# Mutating a nanobody against a Burkholderiales response regulator

A glutamate stands out on one helix of this Burkholderiales response regulator, placing a negative charge among leucine, isoleucine and phenylalanine side chains. That surface is our target, and the binder is a nanobody. All structures here are predicted, and every outcome is computed from them rather than measured.

Target sequence: MYDSINFDVFDNKQMTLPRILVVEDNPDSLFLAAEILRTLGYDVDTAESGELALKQLSANPRDILFTDVSLPGMSGIDLARAAHAQYPTLRIIFATGYGDTLTRSLDFAAATIRKPYDLDQLQAALAG

Starting nanobody: QVQLQESGGGLVQAGGSLRLSCAASGSLSSNANMGWYRQAPGKQRELVAHSFSRGSIYYADSVKGRFTISRDNAKNTVYLQMNSLKPEDTAVYYCNAFEVIGIGSLPQYWGQGTQVTVSS

Folding the sequences together gives this model.
């Protein structure tokens, strides 16, 4: 029996996959995350900073924000708060390091994946 | 039924080389995503290298320039050439394959693992 995500790929209401913005300051990590998601069939855009991510969100609507918590400058937490305030329906997924506790203080729902994550953890987070 | 079988592990001196092979049997697509993970004692499993169906290849920073992934589609086999081995490369190496059927449908297959031990 397929889970509901498999049937959502063939949903007649929308023939397109969810659009994801991936935010990660390390270029190799950003490439890996984006390539995995594109291989899974998602429409993926990338940003190397929270500030760039906010600019891209205002220019191109997204369905999912997938961001590291630890970003130079604007943190992933600050990014998520700003993005949620502007786009309340945006789904937010954090990639967190060991010992990151700031995601627990959020006043909105968000998924969390502990780094380093595998494909099963990513798949589960995307399923919502 | 897909099965993955790793081979080529063993004991090697630091600076040496090993070549791992992973043969897929059964109904695995010749265009499947295949790669290598490793797990050292007391550590989480980590991605080492992966060959994606889109044509791209990923290497972990710790192995770039030393390891090379390659694939023989006719044999449904993926290889990992490991050069300039370091004691830090000591781990069980696992072959991984996954297929994409649709969003949220990601059949994944794992080998049993092969031990690589690099002595100083």
């Amino acid at each position: 029996m397929y889970d509901s995500i498999n049937f959502d790929v063939f949903d007649n209401k929308q023939m397109t996959l969810p659009r994801i913005l991936v935010v990660e300051d390390n270029p190799d990590s950003l490439f890996l995350a984006a390539e995995i998601l594109r291989t899974l069939g998602y429409d993926v855009d990338t940003a190397e900073s929270g500030e760039l991510a906010l600019k891209q969100l205002s220019a191109n609507p997204r369905d999912i924000l997938f961001t590291d918590v630890s970003l130079p400058g604007m943190s992933g937490i600050d990014l998520a708060r700003a993005a949620h305030a502007q786009y309340p329906t945006l789904r937010i997924i954090f990639a967190t390091g060991y010992g990151d506790t700031l995601t627990r203080s959020l006043d909105f729902a968000a998924a969390t994946i502990r780094k380093p994550y595998d494909l099963d953890q990513l798949q589960a987070a995307l399923a919502g | 039924q897909v099965q993955l079988q790793e081979s080529g592990g063993g004991l090697v001196q630091a600076g040496g080389s090993l070549r791992l092979s992973c043969a897929a049997s059964g109904s695995l697509s010749s265009n499947a995503n295949m790669g290598w993970y490793r797990q050292a004692p007391g550590k989480q499993r980590e991605l080492v290298a992966h060959s994606f169906s889109r044509g791209s290849i990923y290497y972990a920073d710790s192995v770039k320039g030393r390891f090379t992934i390659s694939r023989d589609n006719a044999k449904n086999t993926v290889y990992l050439q490991m050069n300039s081995l370091k004691p830090e490369d000591t781990a069980v190496y696992y072959c991984n394959a996954f297929e994409v059927i649709g969003i949220g449908s990601l059949p994944q297959y794992w080998g049993q693992g092969t031990q690589v031990t690099v002595s100083s």

Numbering runs sequentially along each chain, not by an antibody scheme. The nanobody's CDR2 loop meets the target around that glutamate, Glu35, while CDR3 reaches target Thr39, Leu40, Leu119 and Gln123. Each step mutates the template, meaning the best design so far, and is compared with it.

## Step 1: G104Y

Q: Claim: the G104Y variant is a better predicted binder than the template. Agree or disagree?

A: Disagree; it is predicted to bind worse. Gly104 in CDR3 only grazes target Ile5, Asn6 and Gln123. With tyrosine, the nanobody cannot be placed reliably. The loop may need glycine's small size or flexibility, and the template keeps it.

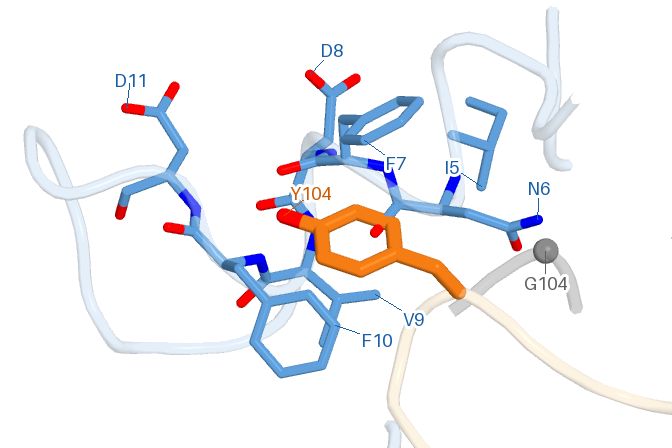
G104Y laid onto the template's pose near target Ile5 to Asp11, with the old residue gray, the new one orange and target residues blue. Throughout, dashed lines are the polar contacts of just the one model drawn; a bond that most other predictions lack is treated as absent in the text.

## Step 2: S53N and S56Y

Q: Is predicted binding better after S53N and S56Y, or not?

A: Not. It's far worse. In CDR2, Ser53 just brushes target Thr39, while Ser56 rests against target Glu35 and hydrogen-bonds to it. The variant's placement is uncertain. Tyrosine may carry its hydroxyl too far out to keep that bond, but neither mutation is tested alone. Both serines stay.

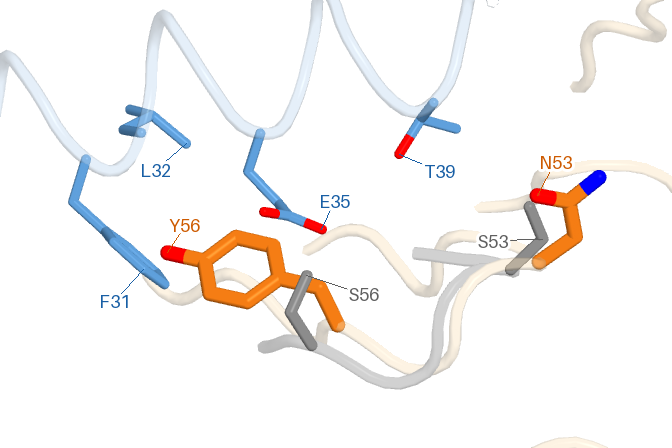
S53N and S56Y beside target Phe31, Leu32, Glu35 and Thr39.

## Step 3: F98Y

Q: For predicted binding to the target, is the F98Y variant an upgrade or a downgrade?

A: A large downgrade. Phe98 in CDR3 lies against target Thr39 and Leu119. Tyrosine adds only a hydroxyl, yet no dependable complex emerges. A polar tip may be hard to accommodate in this largely nonpolar spot. The template is unchanged.

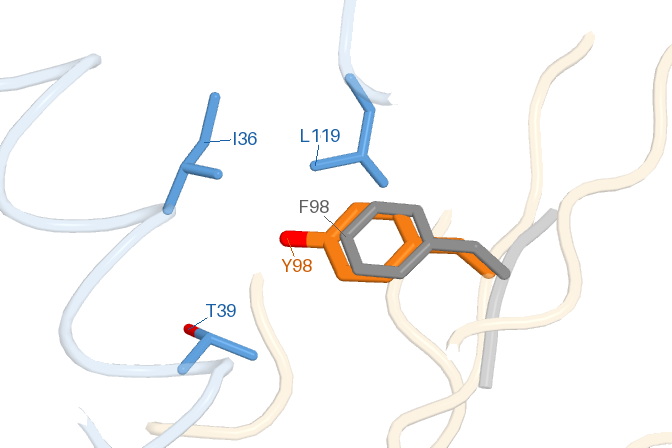
F98Y with target Ile36, Thr39 and Leu119.

## Step 4: Y58V and S105T

Q: Claim: the variant with Y58V and S105T is a better predicted binder than the template. Agree or disagree?

A: Disagree; it is expected to bind far worse. Tyr58 in CDR2 covers target Leu32, whereas Ser105 in CDR3 hardly reaches target Tyr2. The variant's contacts cannot be read with confidence. Losing the aromatic ring is a plausible cause, though this step cannot separate the mutations. Both are dropped.

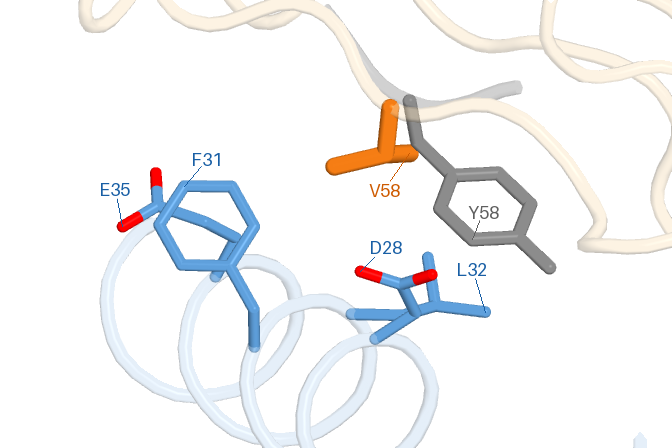
Y58V near target Asp28, Phe31, Leu32 and Glu35.

## Step 5: F52L and Q108A

Q: Is modelled binding better after F52L and Q108A, or not?

A: Not. It's much worse. Phe52 in CDR2 nestles among target Leu32, Glu35, Ile36 and Thr39, while Gln108 in CDR3 only skims target Leu119. The variant finds no clear position. The old contacts cast suspicion on F52L without isolating it, and neither mutation is kept.

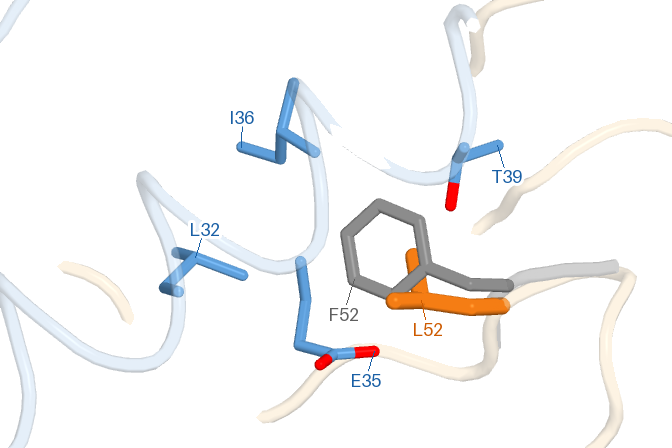
F52L facing target Leu32, Glu35, Ile36 and Thr39.

## Step 6: Y58V

Q: For computed binding, is Y58V alone an upgrade or a downgrade?

A: A large downgrade, so this mutation is enough to account for step 4. The binding arrangement is again uncertain. Valine is hydrophobic but short, and probably cannot reach across target Leu32 as the tyrosine ring does. The nanobody retains Tyr58.

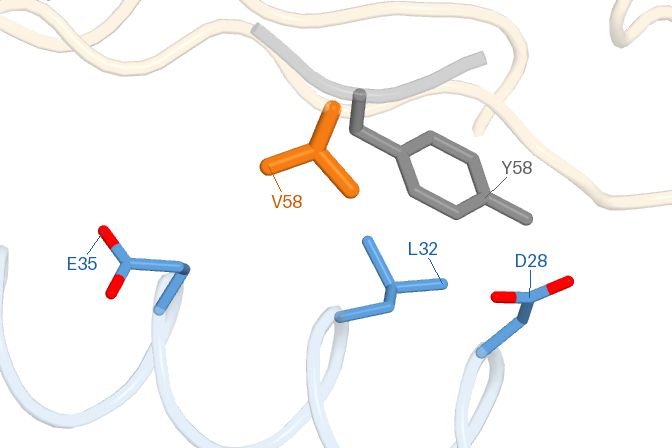
Y58V with target Asp28, Leu32 and Glu35.

## Step 7: G104S

Q: Claim: the G104S variant is a better predicted binder than the template. Agree or disagree?

A: Disagree; its predicted binding is worse. Glycine's faint contacts with target Ile5, Asn6 and Gln123 do not explain this, and serine's are unresolved. Since small and large replacements both lose, the nanobody loop may need a backbone shape that favors glycine. Gly104 stays.

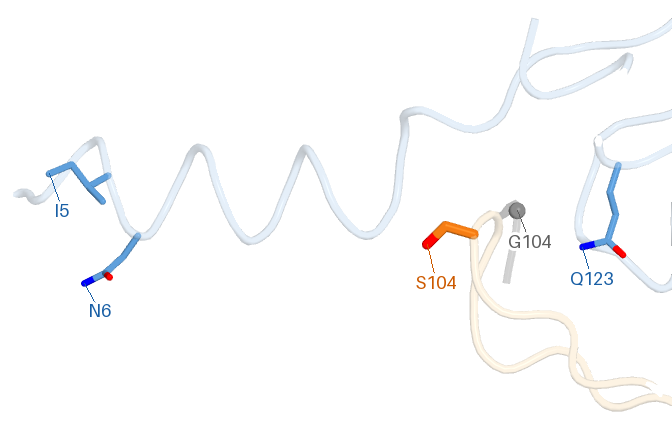
G104S near target Ile5, Asn6 and Gln123.

## Step 8: F52L

Q: Is predicted binding better after F52L alone, or not?

A: Not. It's far worse even without Q108A, and it is discarded. No trustworthy placement results. Leucine keeps the nonpolar character of the nanobody's Phe52 but lacks its broad, flat face, which seems to suit the target helix between Leu32 and Thr39.

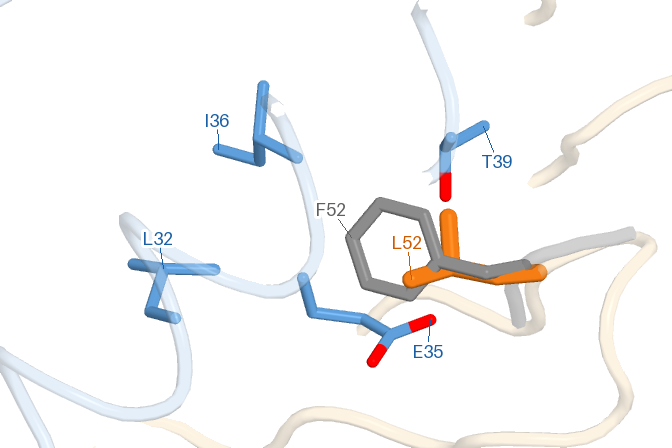
F52L overlaid on the template's pose, with target Leu32, Glu35, Ile36 and Thr39.

## Step 9: F52V

Q: For modelled binding, is the F52V variant an upgrade or a downgrade?

A: A large downgrade. Valine is smaller still and branches close to the backbone, so it probably leaves the surface around target Ile36 and Thr39 uncovered. The model is too uncertain to confirm that. The starting design remains the template.

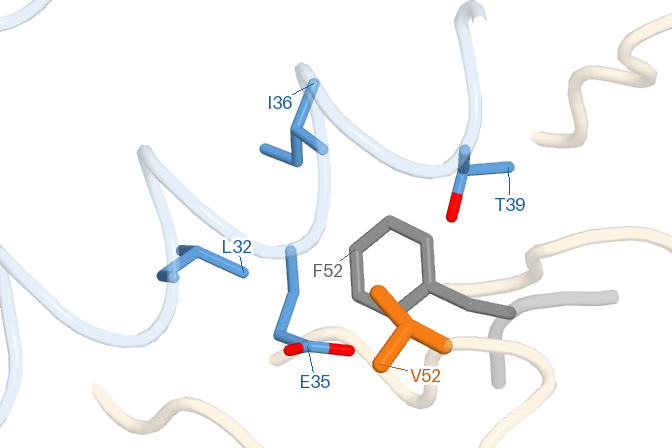
F52V opposite target Leu32, Glu35, Ile36 and Thr39.

## Step 10: R54Y

Q: Claim: the R54Y variant is a better predicted binder than the template. Agree or disagree?

A: Disagree; it is computed to bind far worse. Arg54 in CDR2 forms a salt bridge with target Glu35 and lies along target Arg38 and Thr39. The tyrosine variant has no settled position. Removing the positive charge should ease repulsion from Arg38, but the salt bridge or arginine's shape apparently matters more. Arg54 stays.

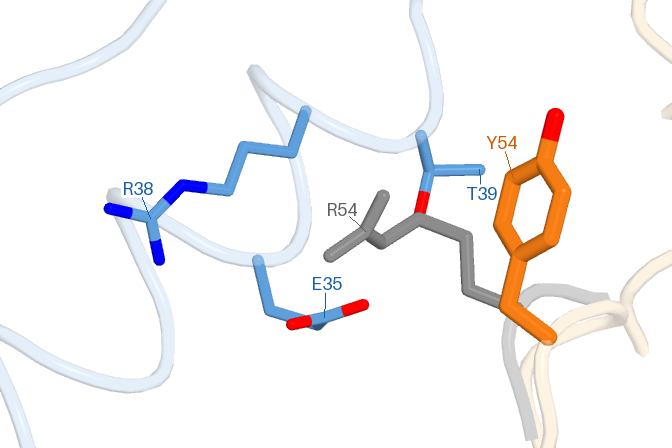
R54Y laid onto the template's pose beside target Glu35, Arg38 and Thr39.

## Step 11: L106T

Q: Is predicted binding better after L106T, or not?

A: Better, yes, and by a wide margin. Leu106 in CDR3 presses against target Leu40, Leu119 and Gln123. Threonine gives up that packing and hydrogen-bonds to Gln123. The gain could come from the polar bond, or from a smaller side chain letting the loop settle. L106T enters the template.

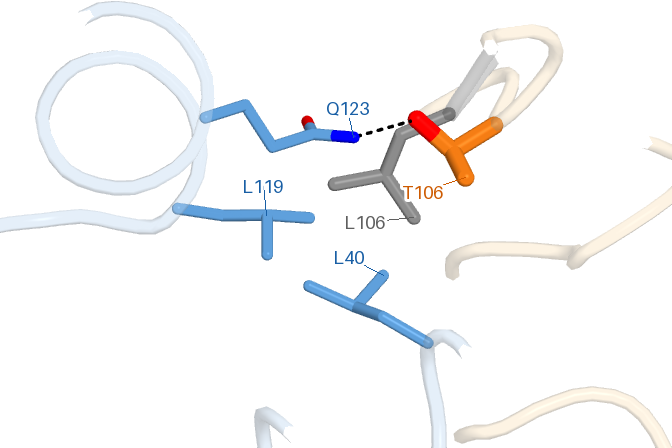
L106T among target Leu40, Leu119 and Gln123.

## Step 12: F52V

Q: For computed binding, is F52V an upgrade or a downgrade now that the template carries Thr106?

A: A large downgrade, as before. The ring that spans target Leu32, Glu35, Ile36 and Thr39 is gone, and the complex is poorly defined. The gain in CDR3 evidently cannot offset this loss in CDR2, so Phe52 remains.

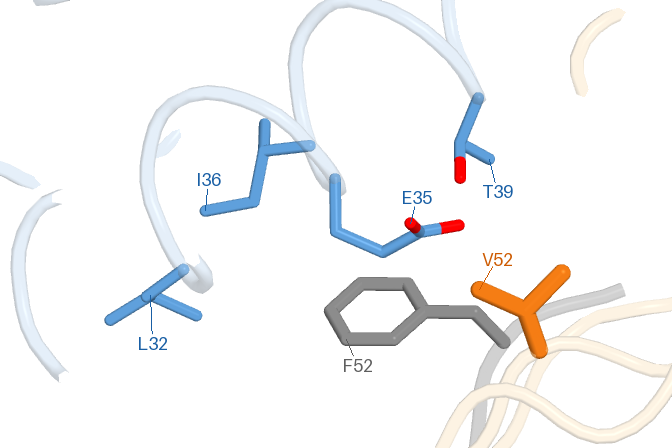
F52V superimposed on the template's pose, with target Leu32, Glu35, Ile36 and Thr39.

## Step 13: I103P and P107R

Q: Claim: the variant with I103P and P107R is a better predicted binder than the template. Agree or disagree?

A: Agree, it is predicted to bind better. In CDR3, Pro103 touches target Met15 and Leu17 just as isoleucine does, and neither residue at position 107 holds a steady target contact. The differences appear nearby. The nanobody's Gly104 backbone gains hydrogen bonds to the target's Leu40 backbone and to Gln123, and Thr106 now leans on target Leu119.

Proline restricts the backbone, so relocating it may reshape the loop. Neither mutation can take sole credit, and both join the template.

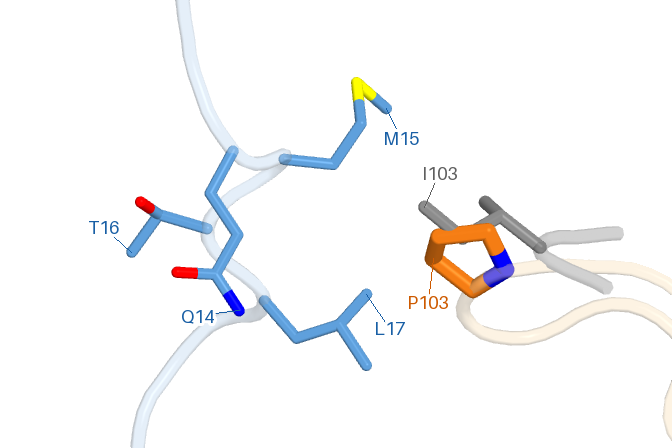
I103P alongside target Gln14, Met15, Thr16 and Leu17.

## Step 14: F98Y

Q: For predicted binding, is F98Y an upgrade or a downgrade on this template?

A: A large downgrade. The nanobody's Tyr98 keeps contact with target Leu119 but trades packing against target Thr39 for a hydrogen bond to it. Val100 in CDR3 also loses its contact with Thr39. The new bond apparently does not repay the disturbed fit, and Phe98 stays.

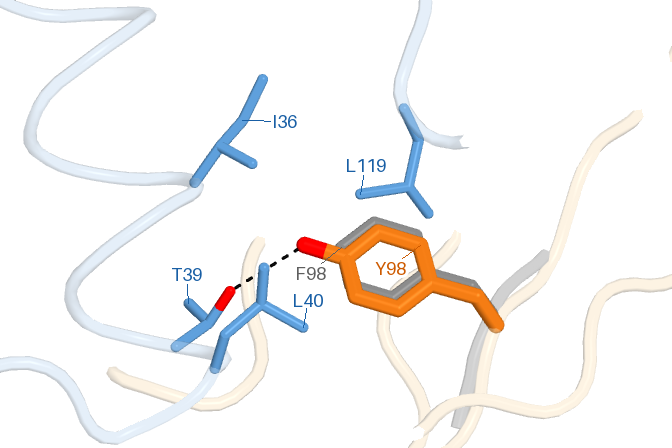
F98Y amid target Ile36, Thr39, Leu40 and Leu119.

## Step 15: R54K and V100F

Q: Claim: the variant with R54K and V100F is a better predicted binder than the template. Agree or disagree?

A: Disagree; its modelled binding is far worse. In the template, Arg54 pairs with target Glu35, and Val100 sits against target Thr39 and Leu40. The variant cannot be positioned with confidence. Lysine keeps the charge but changes its reach, while phenylalanine may crowd the helix. Either could be responsible, and both are dropped.

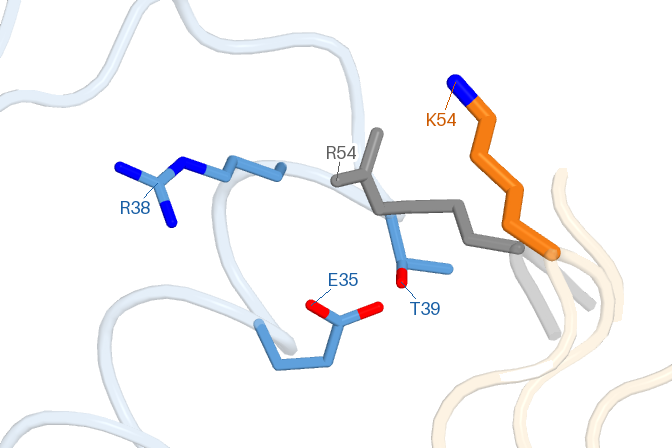
R54K placed on the template's pose near target Glu35, Arg38 and Thr39.

## Step 16: T106A

Q: Is computed binding better after T106A, or not?

A: Better, yes. The nanobody's Thr106 contacts target Leu119 and Gln123 and hydrogen-bonds to the latter. Alanine bonds to Gln123 through its backbone, while neighboring Gly104 loses its own bond to that residue. The contacts alone do not explain the gain. Threonine's hydroxyl is dispensable, however, which suggests that reduced bulk also helps in step 11. Ala106 enters the template.

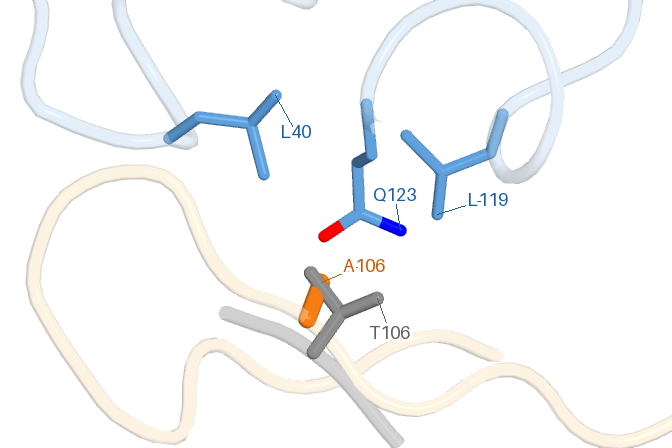
T106A with target Leu40, Leu119 and Gln123.

## Step 17: I57N and F98N

Q: For predicted binding, is the variant with I57N and F98N an upgrade or a downgrade?

A: A large downgrade. Ile57 in CDR2 scarcely meets target Phe31, whereas Phe98 in CDR3 rests on target Thr39 and Leu119. The variant yields no reliable arrangement. Swapping the ring for a small polar amide is the likelier cause, though it is not tested alone. Neither mutation is kept.

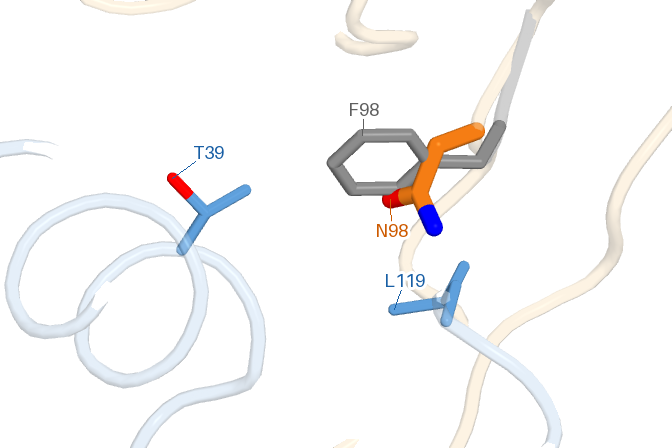
F98N laid onto the template's pose beside target Thr39 and Leu119.

## Step 18: F52I

Q: Claim: the F52I variant is a better predicted binder than the template. Agree or disagree?

A: Disagree; it is expected to bind worse. The template's Phe52 contacts target Leu32, Glu35 and Ile36, but isoleucine reaches only Leu32. Other nanobody residues adjust: Phe98 shifts from target Thr39 to Ile36, Val100 gains target Leu40, and Tyr58 loses target Phe31. This repacking seems unable to replace the ring, so Phe52 stays.

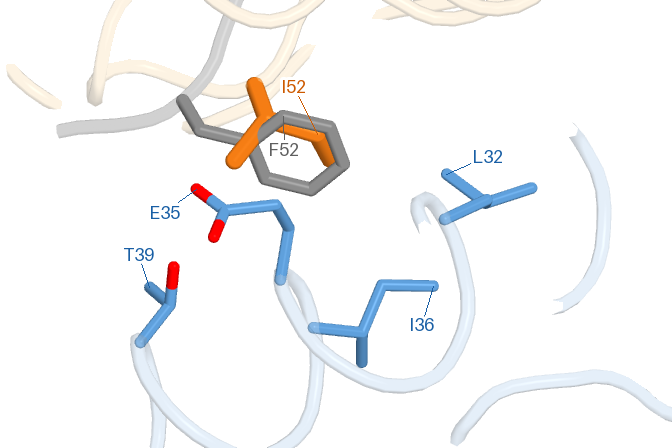
F52I against target Leu32, Glu35, Ile36 and Thr39.

## The design with I103P, L106A and P107R

The best design is the template from step 16. Its predicted binding is far better than that of the starting nanobody, its interface is modelled with confidence, and all its mutations lie in CDR3.

Final nanobody: QVQLQESGGGLVQAGGSLRLSCAASGSLSSNANMGWYRQAPGKQRELVAHSFSRGSIYYADSVKGRFTISRDNAKNTVYLQMNSLKPEDTAVYYCNAFEVIGPGSARQYWGQGTQVTVSS

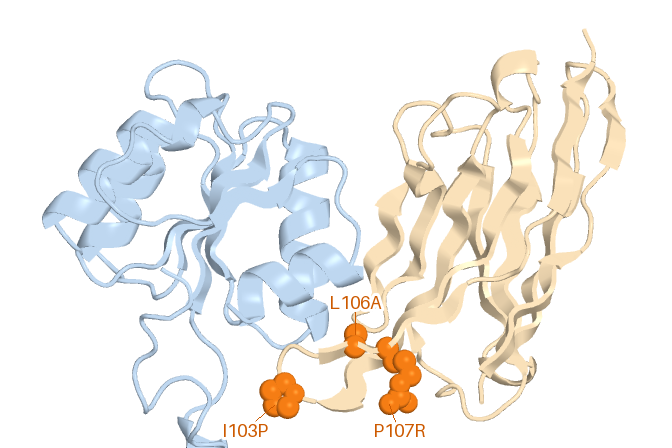
The whole final complex, with the target pale blue, the nanobody pale orange and the side chains changed by I103P, L106A and P107R as orange spheres.

## What this target wants from a binder

The predictions favor aromatic side chains along the target helix from Phe31 to Thr39. The nanobody's Phe52 covers target Leu32, Glu35 and Ile36, its Tyr58 covers Phe31 and Leu32, and its Phe98 spans Thr39 and Leu119.

At target Glu35, they favor keeping the salt bridge from Arg54 and the hydrogen bond from Ser56, although that serine is only ever changed as part of a pair. The nanobody framework adds contacts whose importance is untested: Gln44 with target Pro116, Leu47 with target Leu32, and a salt bridge from Lys64 to target Asp28.

In CDR3, the models prefer small residues whose backbone can bond to the target: glycine at 104 for Leu40, and alanine at 106 for Gln123. Nanobody Pro103, beside target Leu17, is favored together with Arg107.

The predictions argue against aliphatic replacements for the binder's Phe52, valine at 58, tyrosine at 54 or 98, serine or tyrosine at 104, and a return to bulky leucine at 106. Overall, they favor keeping the rings and the partners of target Glu35 in place while giving CDR3 room to settle.